# Antibody Fv replacements against a Streptomyces MBL fold metallo-hydrolase

The target is an MBL fold metallo-hydrolase from Streptomyces, possibly a single domain of it: MAVRLTLVSGERTGMVSLWESGAASLLFIDTGTEHTWQDDLVLTSEHDLPRILVPLVKLVEAAADGR

The starting antibody Fv, numbered sequentially along each chain: VH: EVQLVQSGAEVKKPGSSVKVSCKASGGTLRNHVVSWVRQAPGQGLEWMGGIIPIYDYTNYAQKFQGRVTITADESTSTAYMELSSLRSEDTAVYYCARNGEVKKSEDEFSWGQGTLVTVSS VL: NFMLTQPHSVSESPGKTVTISCTRSSGSISSNNLYWYQQRPGSAPTTVIYRGSNRPSGVPDRFSGSIDSSSNSASLTISGLKTEDEADYYCQSFFFFLVIMVFGGGTKLTVL

Co-folded model of the target and the binder:
Amino acid sequence: MAVRLTLVSGERTGMVSLWESGAASLLFIDTGTEHTWQDDLVLTSEHDLPRILVPLVKLVEAAADGR
Amino acid sequence: EVQLVQSGAEVKKPGSSVKVSCKASGGTLRNHVVSWVRQAPGQGLEWMGGIIPIYDYTNYAQKFQGRVTITADESTSTAYMELSSLRSEDTAVYYCARNGEVKKSEDEFSWGQGTLVTVSS
Amino acid sequence: NFMLTQPHSVSESPGKTVTISCTRSSGSISSNNLYWYQQRPGSAPTTVIYRGSNRPSGVPDRFSGSIDSSSNSASLTISGLKTEDEADYYCQSFFFFLVIMVFGGGTKLTVL
Repeated sequence: MAVRLTLVSGERTGMVSLWESGAASLLFIDTGTEHTWQDDLVLTSEHDLPRILVPLVKLVEAAADGR
Repeated sequence: EVQLVQSGAEVKKPGSSVKVSCKASGGTLRNHVVSWVRQAPGQGLEWMGGIIPIYDYTNYAQKFQGRVTITADESTSTAYMELSSLRSEDTAVYYCARNGEVKKSEDEFSWGQGTLVTVSS
Repeated sequence: NFMLTQPHSVSESPGKTVTISCTRSSGSISSNNLYWYQQRPGSAPTTVIYRGSNRPSGVPDRFSGSIDSSSNSASLTISGLKTEDEADYYCQSFFFFLVIMVFGGGTKLTVL
């Protein structure tokens, strides 16, 4: 079973998928640049979750310099 | 394409600290990962740590935890790596690297030219 | 918490093809975060393959990358070997949100 969180801001989308095993998948998509980043990892505790979510939120919501 | 220019070579004594700079031109560091990697003479590449400047988020290799500090100055597009309590085994070429340019659909690392740090008495 | 294992050295004659392997010790290898670098003596590394199989501008098409999920490994293949290809080659996994690089031990390519 997986739980998924999706964040969208303009041309940027971030996703986190979490499985009961502790497996996690992070995805960042910017359709303006046609770029995609994906990280696959295993969380060792629930305290690790903010460590991966905070960067993702800030990246999705950040204004690009020089735009 | 981003160009990364690092500060010049340094000769340091054991127990001192070194701070190496990495300035970007033709691009920015803000929304990217800037990584620091070193290479001792005749050895392979060793990751030290990195930063995502937009939120000052850092992660360090456990070997360097407590001795390394990585920072960035967005106003000058410059990242810094400071290594303290230097030992002779810290003699190496220190590189900065930035991941690819998201907006150009190019996703390759750009590397700085390297900074030789020599630790000797 | 994984290692990337490369052969220490490989050699081959000019005009031939060489393959350099990169095997991940635990967890699944992924093209999304796999890079290959070339480093000539006295020089900084340069990227020859990004995200498993993509070539940066200026890298000859005789350099190719692939993933084999059954062996949990990546491969860098260099065809039509030239003497200028003599260098050290590193594979590397990059984790953007964790701000982590994991390097293979490097492979010295000799062109005889």

All structures and binding effects described here are computed predictions rather than laboratory measurements.

## 1. Heavy-chain Y55F

Heavy-chain Y55F, in CDR-H2, leaves predicted binding about level with the starting design, which remains the baseline. Tyr55 has no steady target contact, whereas Phe55, lacking the hydroxyl, lies against target Pro55, Lys58 and Leu59. The pose shifts and light-chain Phe97 picks up target Trp37, but these new contacts bring no net gain.

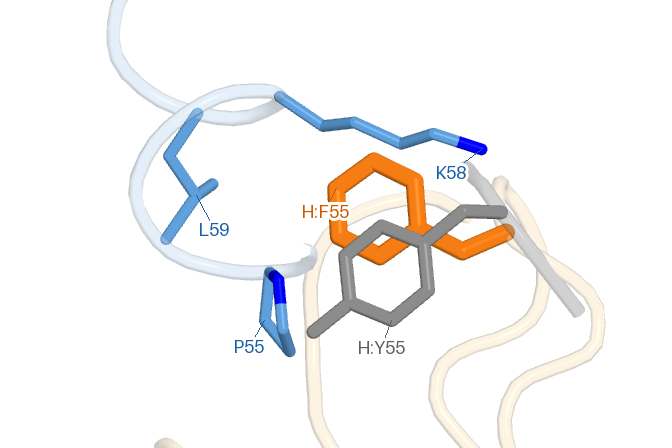
Heavy-chain Y55F with target Pro55, Lys58 and Leu59, showing the old side chain in gray, the new one in orange and target residues in blue. These views use one predicted model apiece and draw its polar contacts as dashes; the text goes by what most predictions agree on, which may be fewer bonds.

## 2. Heavy-chain S105F

The prediction hardly moves with heavy-chain S105F, in CDR-H3, so the baseline keeps serine. Ser105 makes no consistent contact with the target. The mutant cannot be placed reliably, which leaves it unclear whether the added ring finds a partner.

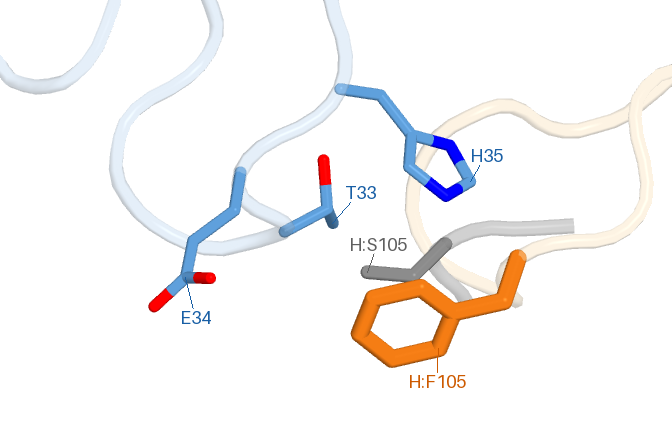
Heavy-chain S105F with target Thr33, Glu34 and His35.

## 3. Heavy-chain Y55D

Heavy-chain Y55D comes out about even in the prediction and is not kept. Unlike the unengaged tyrosine, Asp55 rests against target Val54, Pro55 and Lys58. In the shifted pose, heavy-chain Ile54 meets target Leu59 and heavy-chain Tyr57 hydrogen-bonds to target Arg51. The cost of partly removing a carboxylate from water may offset these additions.

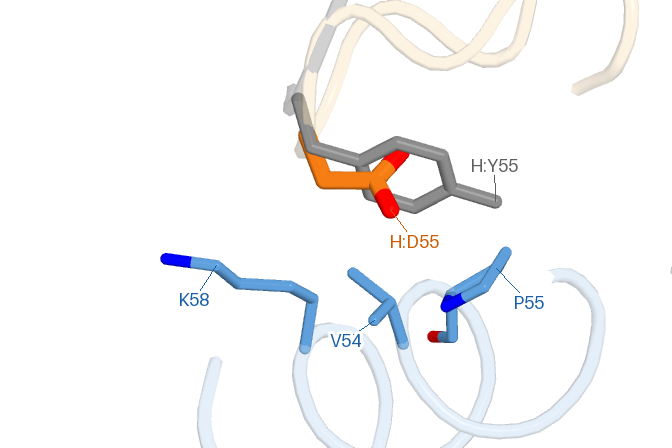
Heavy-chain Y55D with target Val54, Pro55 and Lys58.

## 4. Heavy-chain Y55K

With heavy-chain Y55K, predicted binding is weaker, and the baseline stands. Tyr55 has no steady contact to lose, and the mutant has no dependable pose to inspect. Repulsion from target Lys58 is a possible cause, consistent with a neutral ring and an acidic side chain both being tolerated here.

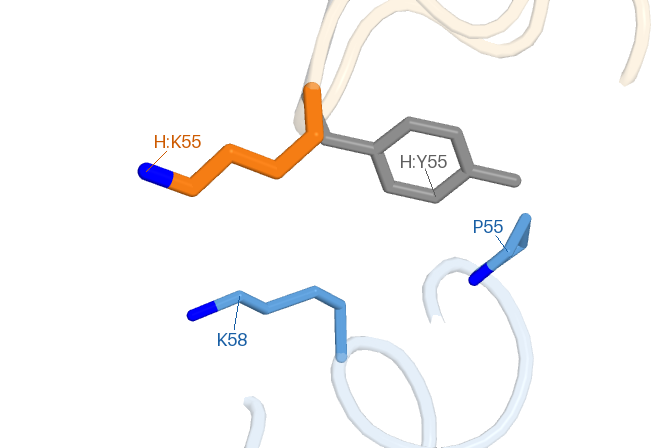
Heavy-chain Y55K with target Pro55 and Lys58.

## 5. Light-chain F96Y

Light-chain F96Y, in CDR-L3, leaves the modelled interaction essentially unchanged, and Phe96 stays. Either ring packs against target Trp37, and both residues make a backbone hydrogen bond to target Asp39. The extra hydroxyl appears to be accommodated without finding a useful partner.

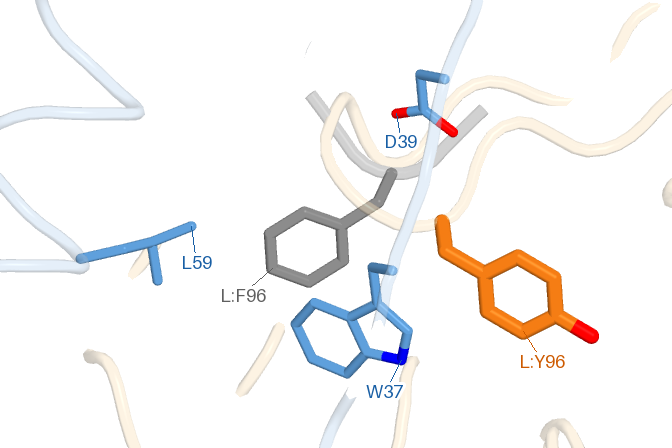
Light-chain F96Y with target Trp37, Asp39 and Leu59.

## 6. Heavy-chain Y57T

Predicted binding holds about steady with heavy-chain Y57T, in CDR-H2, and the replacement is not carried forward. Tyr57 leans on target Pro55, while the shorter threonine has no lasting contact. As the pose shifts, light-chain Phe97 reaches target Trp37 and light-chain Leu98 reaches target Ile52, which may make up for the loss.

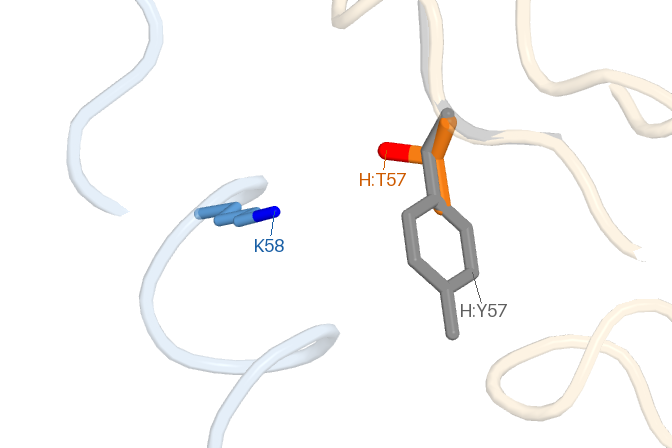
Heavy-chain Y57T with target Lys58, the old binder superimposed on the new pose.

## 7. Heavy-chain I52R

The modelled interaction gets stronger with heavy-chain I52R, in CDR-H2, and this mutant becomes the baseline. Ile52 has no steady target contact, and the longer arginine only grazes target Pro55 and Leu59. The pose also shifts, bringing light-chain Phe97 against target Trp37. These contacts do not fully explain the gain, since the same Trp37 contact appears in mutants 1 and 6 without benefit.

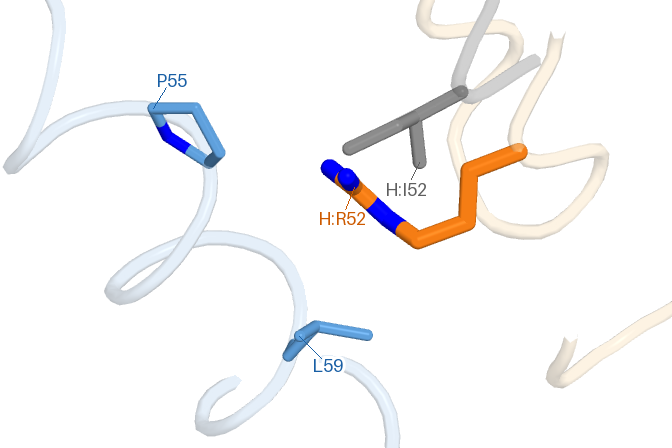
Heavy-chain I52R with target Pro55 and Leu59.

## 8. Heavy-chain V102T

Heavy-chain V102T, in CDR-H3, roughly ties with the new baseline in the prediction, so valine is retained. Val102 packs against target Thr36 and Trp37. Threonine, similar in shape but polar, stays on Thr36 and hydrogen-bonds to its backbone while giving up Trp37.

Elsewhere, light-chain Asn32 and Asn33 gain hydrogen bonds to target Asp40 and Asp39, respectively, and light-chain Arg51 meets target Trp37. Interface hydrogen bonds replace bonds to water, which may be why they add so little here.

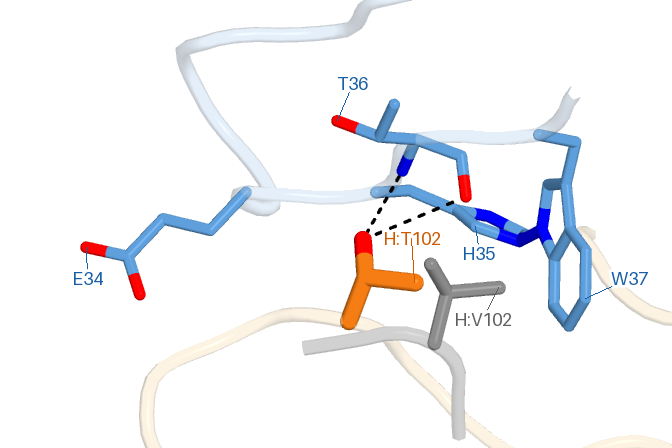
Heavy-chain V102T with target Glu34, His35, Thr36 and Trp37.

## 9. Heavy-chain Y55F

Heavy-chain Y55F, now alongside heavy-chain Arg52, makes no appreciable difference to predicted binding and is not adopted. In this baseline Tyr55 does touch the target, at Lys58 and Ala62. Phe55 keeps Lys58 and exchanges Ala62 for target Pro55, apparently an even trade of small nonpolar contacts.

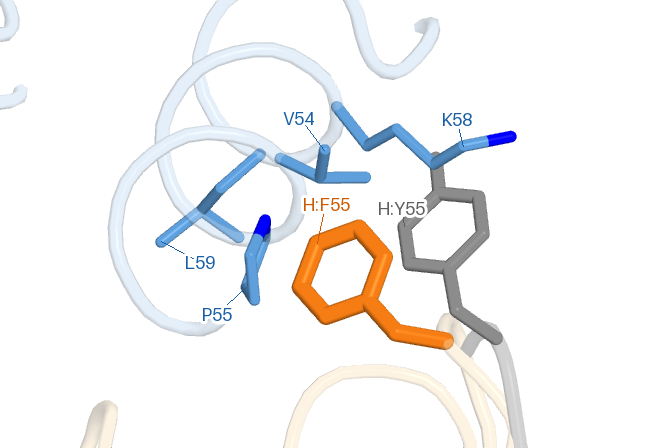
Heavy-chain Y55F with target Val54, Pro55, Lys58 and Leu59, the old binder superimposed on the new pose.

## 10. Light-chain N32I

Light-chain N32I, in CDR-L1, comes out neither ahead nor behind in the prediction, and the baseline is unchanged. Asn32 sits against target Gln38 and hydrogen-bonds to its backbone. Isoleucine preserves the packing but has no polar side-chain group to form the bond, suggesting that this bond contributes little overall.

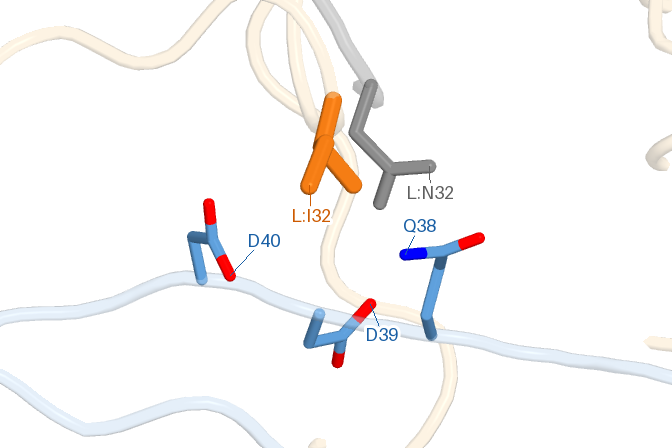
Light-chain N32I with target Gln38, Asp39 and Asp40.

## 11. Light-chain F97I

Predicted binding is much stronger with light-chain F97I, in CDR-L3, which joins heavy-chain I52R in the baseline. Phe97 sits between the target's strand residues Leu26, Phe28, Trp37 and Asp39 and its helix residues Leu56 and Leu59. Ile97 retains all of these, along with the backbone hydrogen bond to Asp39, and adds target Leu27 and Pro55.

The pose shifts as well. Heavy-chain Arg52 now packs against target Leu59 and hydrogen-bonds to the backbone of target Pro55, and heavy-chain Tyr55 bonds to the backbone of target Glu61. Light-chain Asn32 loses its packing against target Gln38. A plausible reading is that the smaller, branched side chain fits this hydrophobic pocket better than a flat ring, letting CDR-H2 settle onto the helix.

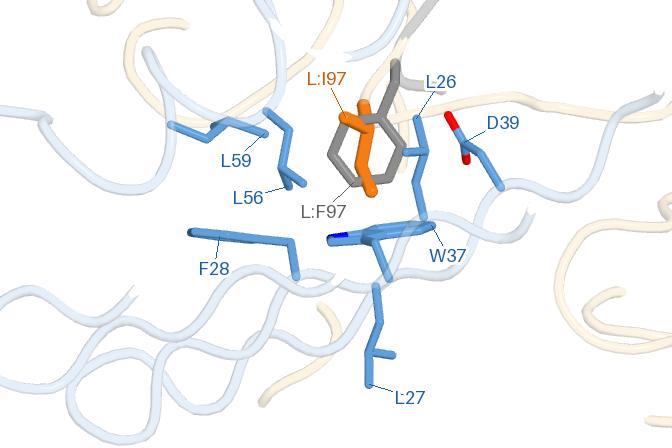
Light-chain F97I with target Leu26, Leu27, Phe28, Trp37, Asp39, Leu56 and Leu59.

## 12. Light-chain I97K

Light-chain I97K falls far behind in the prediction, so isoleucine stays. Ile97 is surrounded largely by the target's leucines and aromatic rings, while the lysine mutant yields no trustworthy pose. The likely problem is the cost of burying a charged amino group in such a nonpolar pocket, even with target Asp39 nearby.

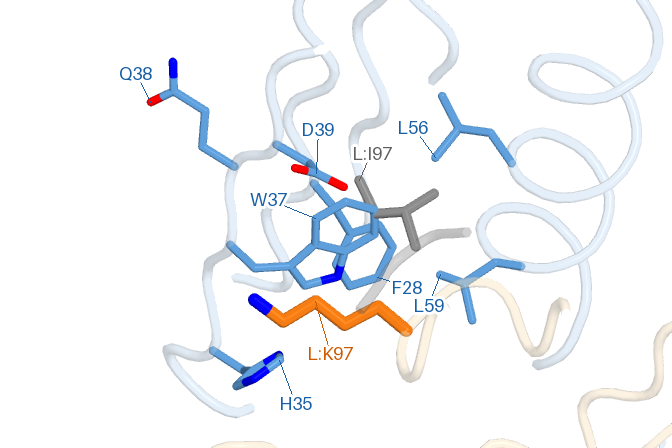
Light-chain I97K with target Phe28, Trp37, Asp39, Leu56 and Leu59 among the residues drawn.

## 13. Heavy-chain Y55F

Heavy-chain Y55F, made with heavy-chain Arg52 and light-chain Ile97 in place, comes out ahead in the prediction and enters the baseline. Tyr55 lies against target Lys58, Glu61 and Ala62 and hydrogen-bonds to the backbones of target Glu61 and Ala63. Phe55 gives up those bonds and packs against target Lys58 and Leu59. Heavy-chain Arg52 also loses its bond to the backbone of target Pro55.

Nonpolar contact with the leucine and the lysine's hydrocarbon stem may outweigh the lost hydrogen bonds. The same replacement is neutral in mutant 9, whose baseline differs only at light-chain position 97, so its value depends on a residue in the other chain.

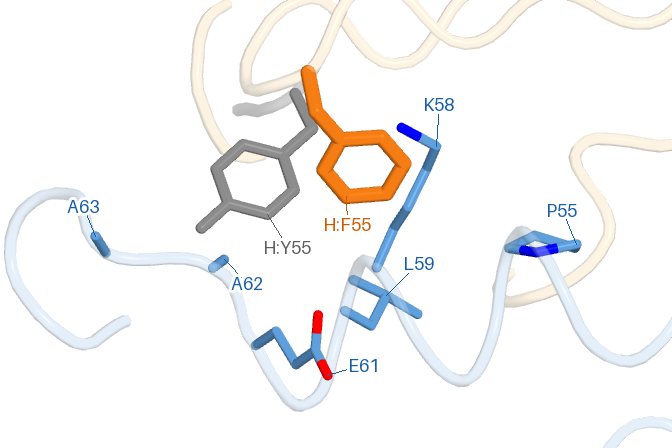
Heavy-chain Y55F with target Pro55, Lys58, Leu59, Glu61, Ala62 and Ala63.

## 14. Heavy-chain F55W

The modelled interaction gets weaker with heavy-chain F55W, and the baseline keeps Phe55. Tryptophan stays on target Lys58 and hydrogen-bonds to its backbone, but trades target Leu59 for Glu61 and Ala62. Heavy-chain Ile54 also gains contact with target Ala62. The larger ring thus has the packing partners that tyrosine has just before mutant 13, supporting the inference that reaching Leu59 matters more here than hydrogen bonding.

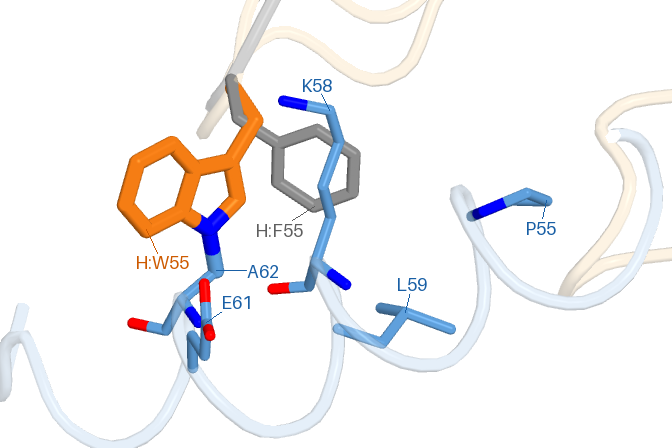
Heavy-chain F55W with target Pro55, Lys58, Leu59, Glu61 and Ala62.

## 15. Heavy-chain N31F

Heavy-chain N31F, in CDR-H1, weakens predicted binding and is dropped. Asn31 only brushes target Asp65, and Phe31 makes similarly marginal contact with target His35 and Arg67. Light-chain Arg24 also loses its hydrogen bond to the backbone of target Asp40. That loss may contribute, as may leaving a hydrophobic ring poorly packed among polar residues.

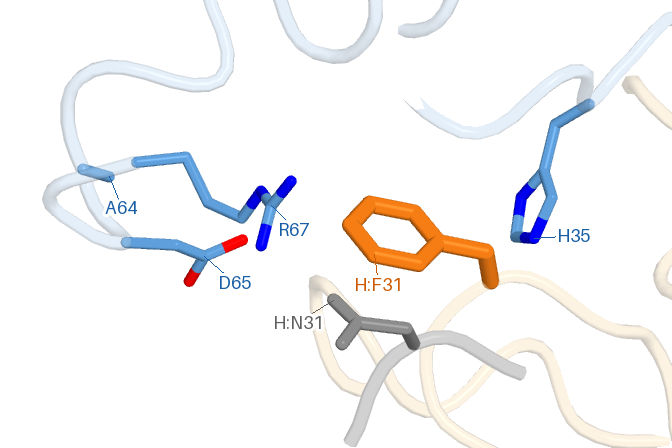
Heavy-chain N31F with target His35, Ala64, Asp65 and Arg67.

## 16. Light-chain F96E

With light-chain F96E, predicted binding is much weaker, and the baseline stands. Phe96 packs against target Trp37 and Leu59. Glutamate keeps the Trp37 contact and the backbone bond to target Asp39, and adds hydrogen bonds to target His35 and Trp37, but loses Leu59. Elsewhere, heavy-chain Tyr57 gains target Val54 and light-chain Ile97 gains target Pro55.

These additions probably cannot repay the loss of an aromatic ring and the placement of a negative charge near target Asp39. The tolerance of tyrosine in mutant 5 fits that interpretation.

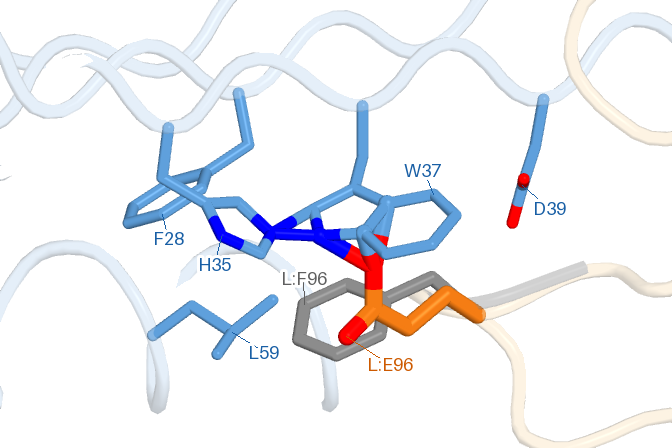
Light-chain F96E with target Phe28, His35, Trp37, Asp39 and Leu59.

## The resulting design

The best design overall is mutant 13, which carries heavy-chain I52R, heavy-chain Y55F and light-chain F97I. Its predicted binding is much stronger than that of the starting design, and its interface is modelled with confidence.

Its sequence is: VH: EVQLVQSGAEVKKPGSSVKVSCKASGGTLRNHVVSWVRQAPGQGLEWMGGIRPIFDYTNYAQKFQGRVTITADESTSTAYMELSSLRSEDTAVYYCARNGEVKKSEDEFSWGQGTLVTVSS VL: NFMLTQPHSVSESPGKTVTISCTRSSGSISSNNLYWYQQRPGSAPTTVIYRGSNRPSGVPDRFSGSIDSSSNSASLTISGLKTEDEADYYCQSFFFILVIMVFGGGTKLTVL

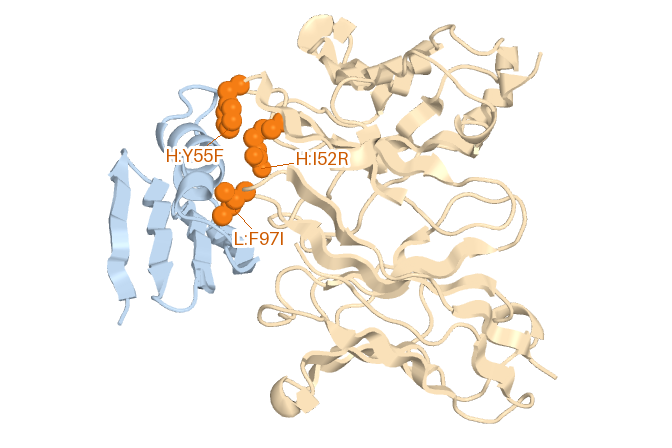
The whole final complex, with the target in pale blue, the binder in pale orange and the side chains that differ from the start as orange spheres.

## What this target wants from a binder

The predictions favor a hydrophobic CDR-L3 set between the target's strands and helix, with light-chain residues 96 to 98 making backbone hydrogen bonds to target Asp39. Light-chain position 97 does best with the compact, branched isoleucine, while position 96 suits an aromatic ring against target Trp37. Light-chain Phe94, Phe95 and Leu98 extend this surface, although no mutant tests them.

On the target's helix, the favored pair is heavy-chain Arg52 against target Leu59 and heavy-chain Phe55 against target Lys58 and Leu59. Phe55 shows its advantage only once light-chain Ile97 is present. Heavy-chain positions 57 and 102 tolerate threonine, and light-chain position 32 tolerates isoleucine, without gain on the baselines tested.

The predictions most strongly disfavor charge in the CDR-L3 core, whether lysine at light-chain 97 or glutamate at light-chain 96. They also argue against lysine or tryptophan at heavy-chain 55 and phenylalanine at heavy-chain 31. Overall, they favor well-fitted nonpolar packing around target Trp37 and Leu59 over hydrogen bonds gained at its expense.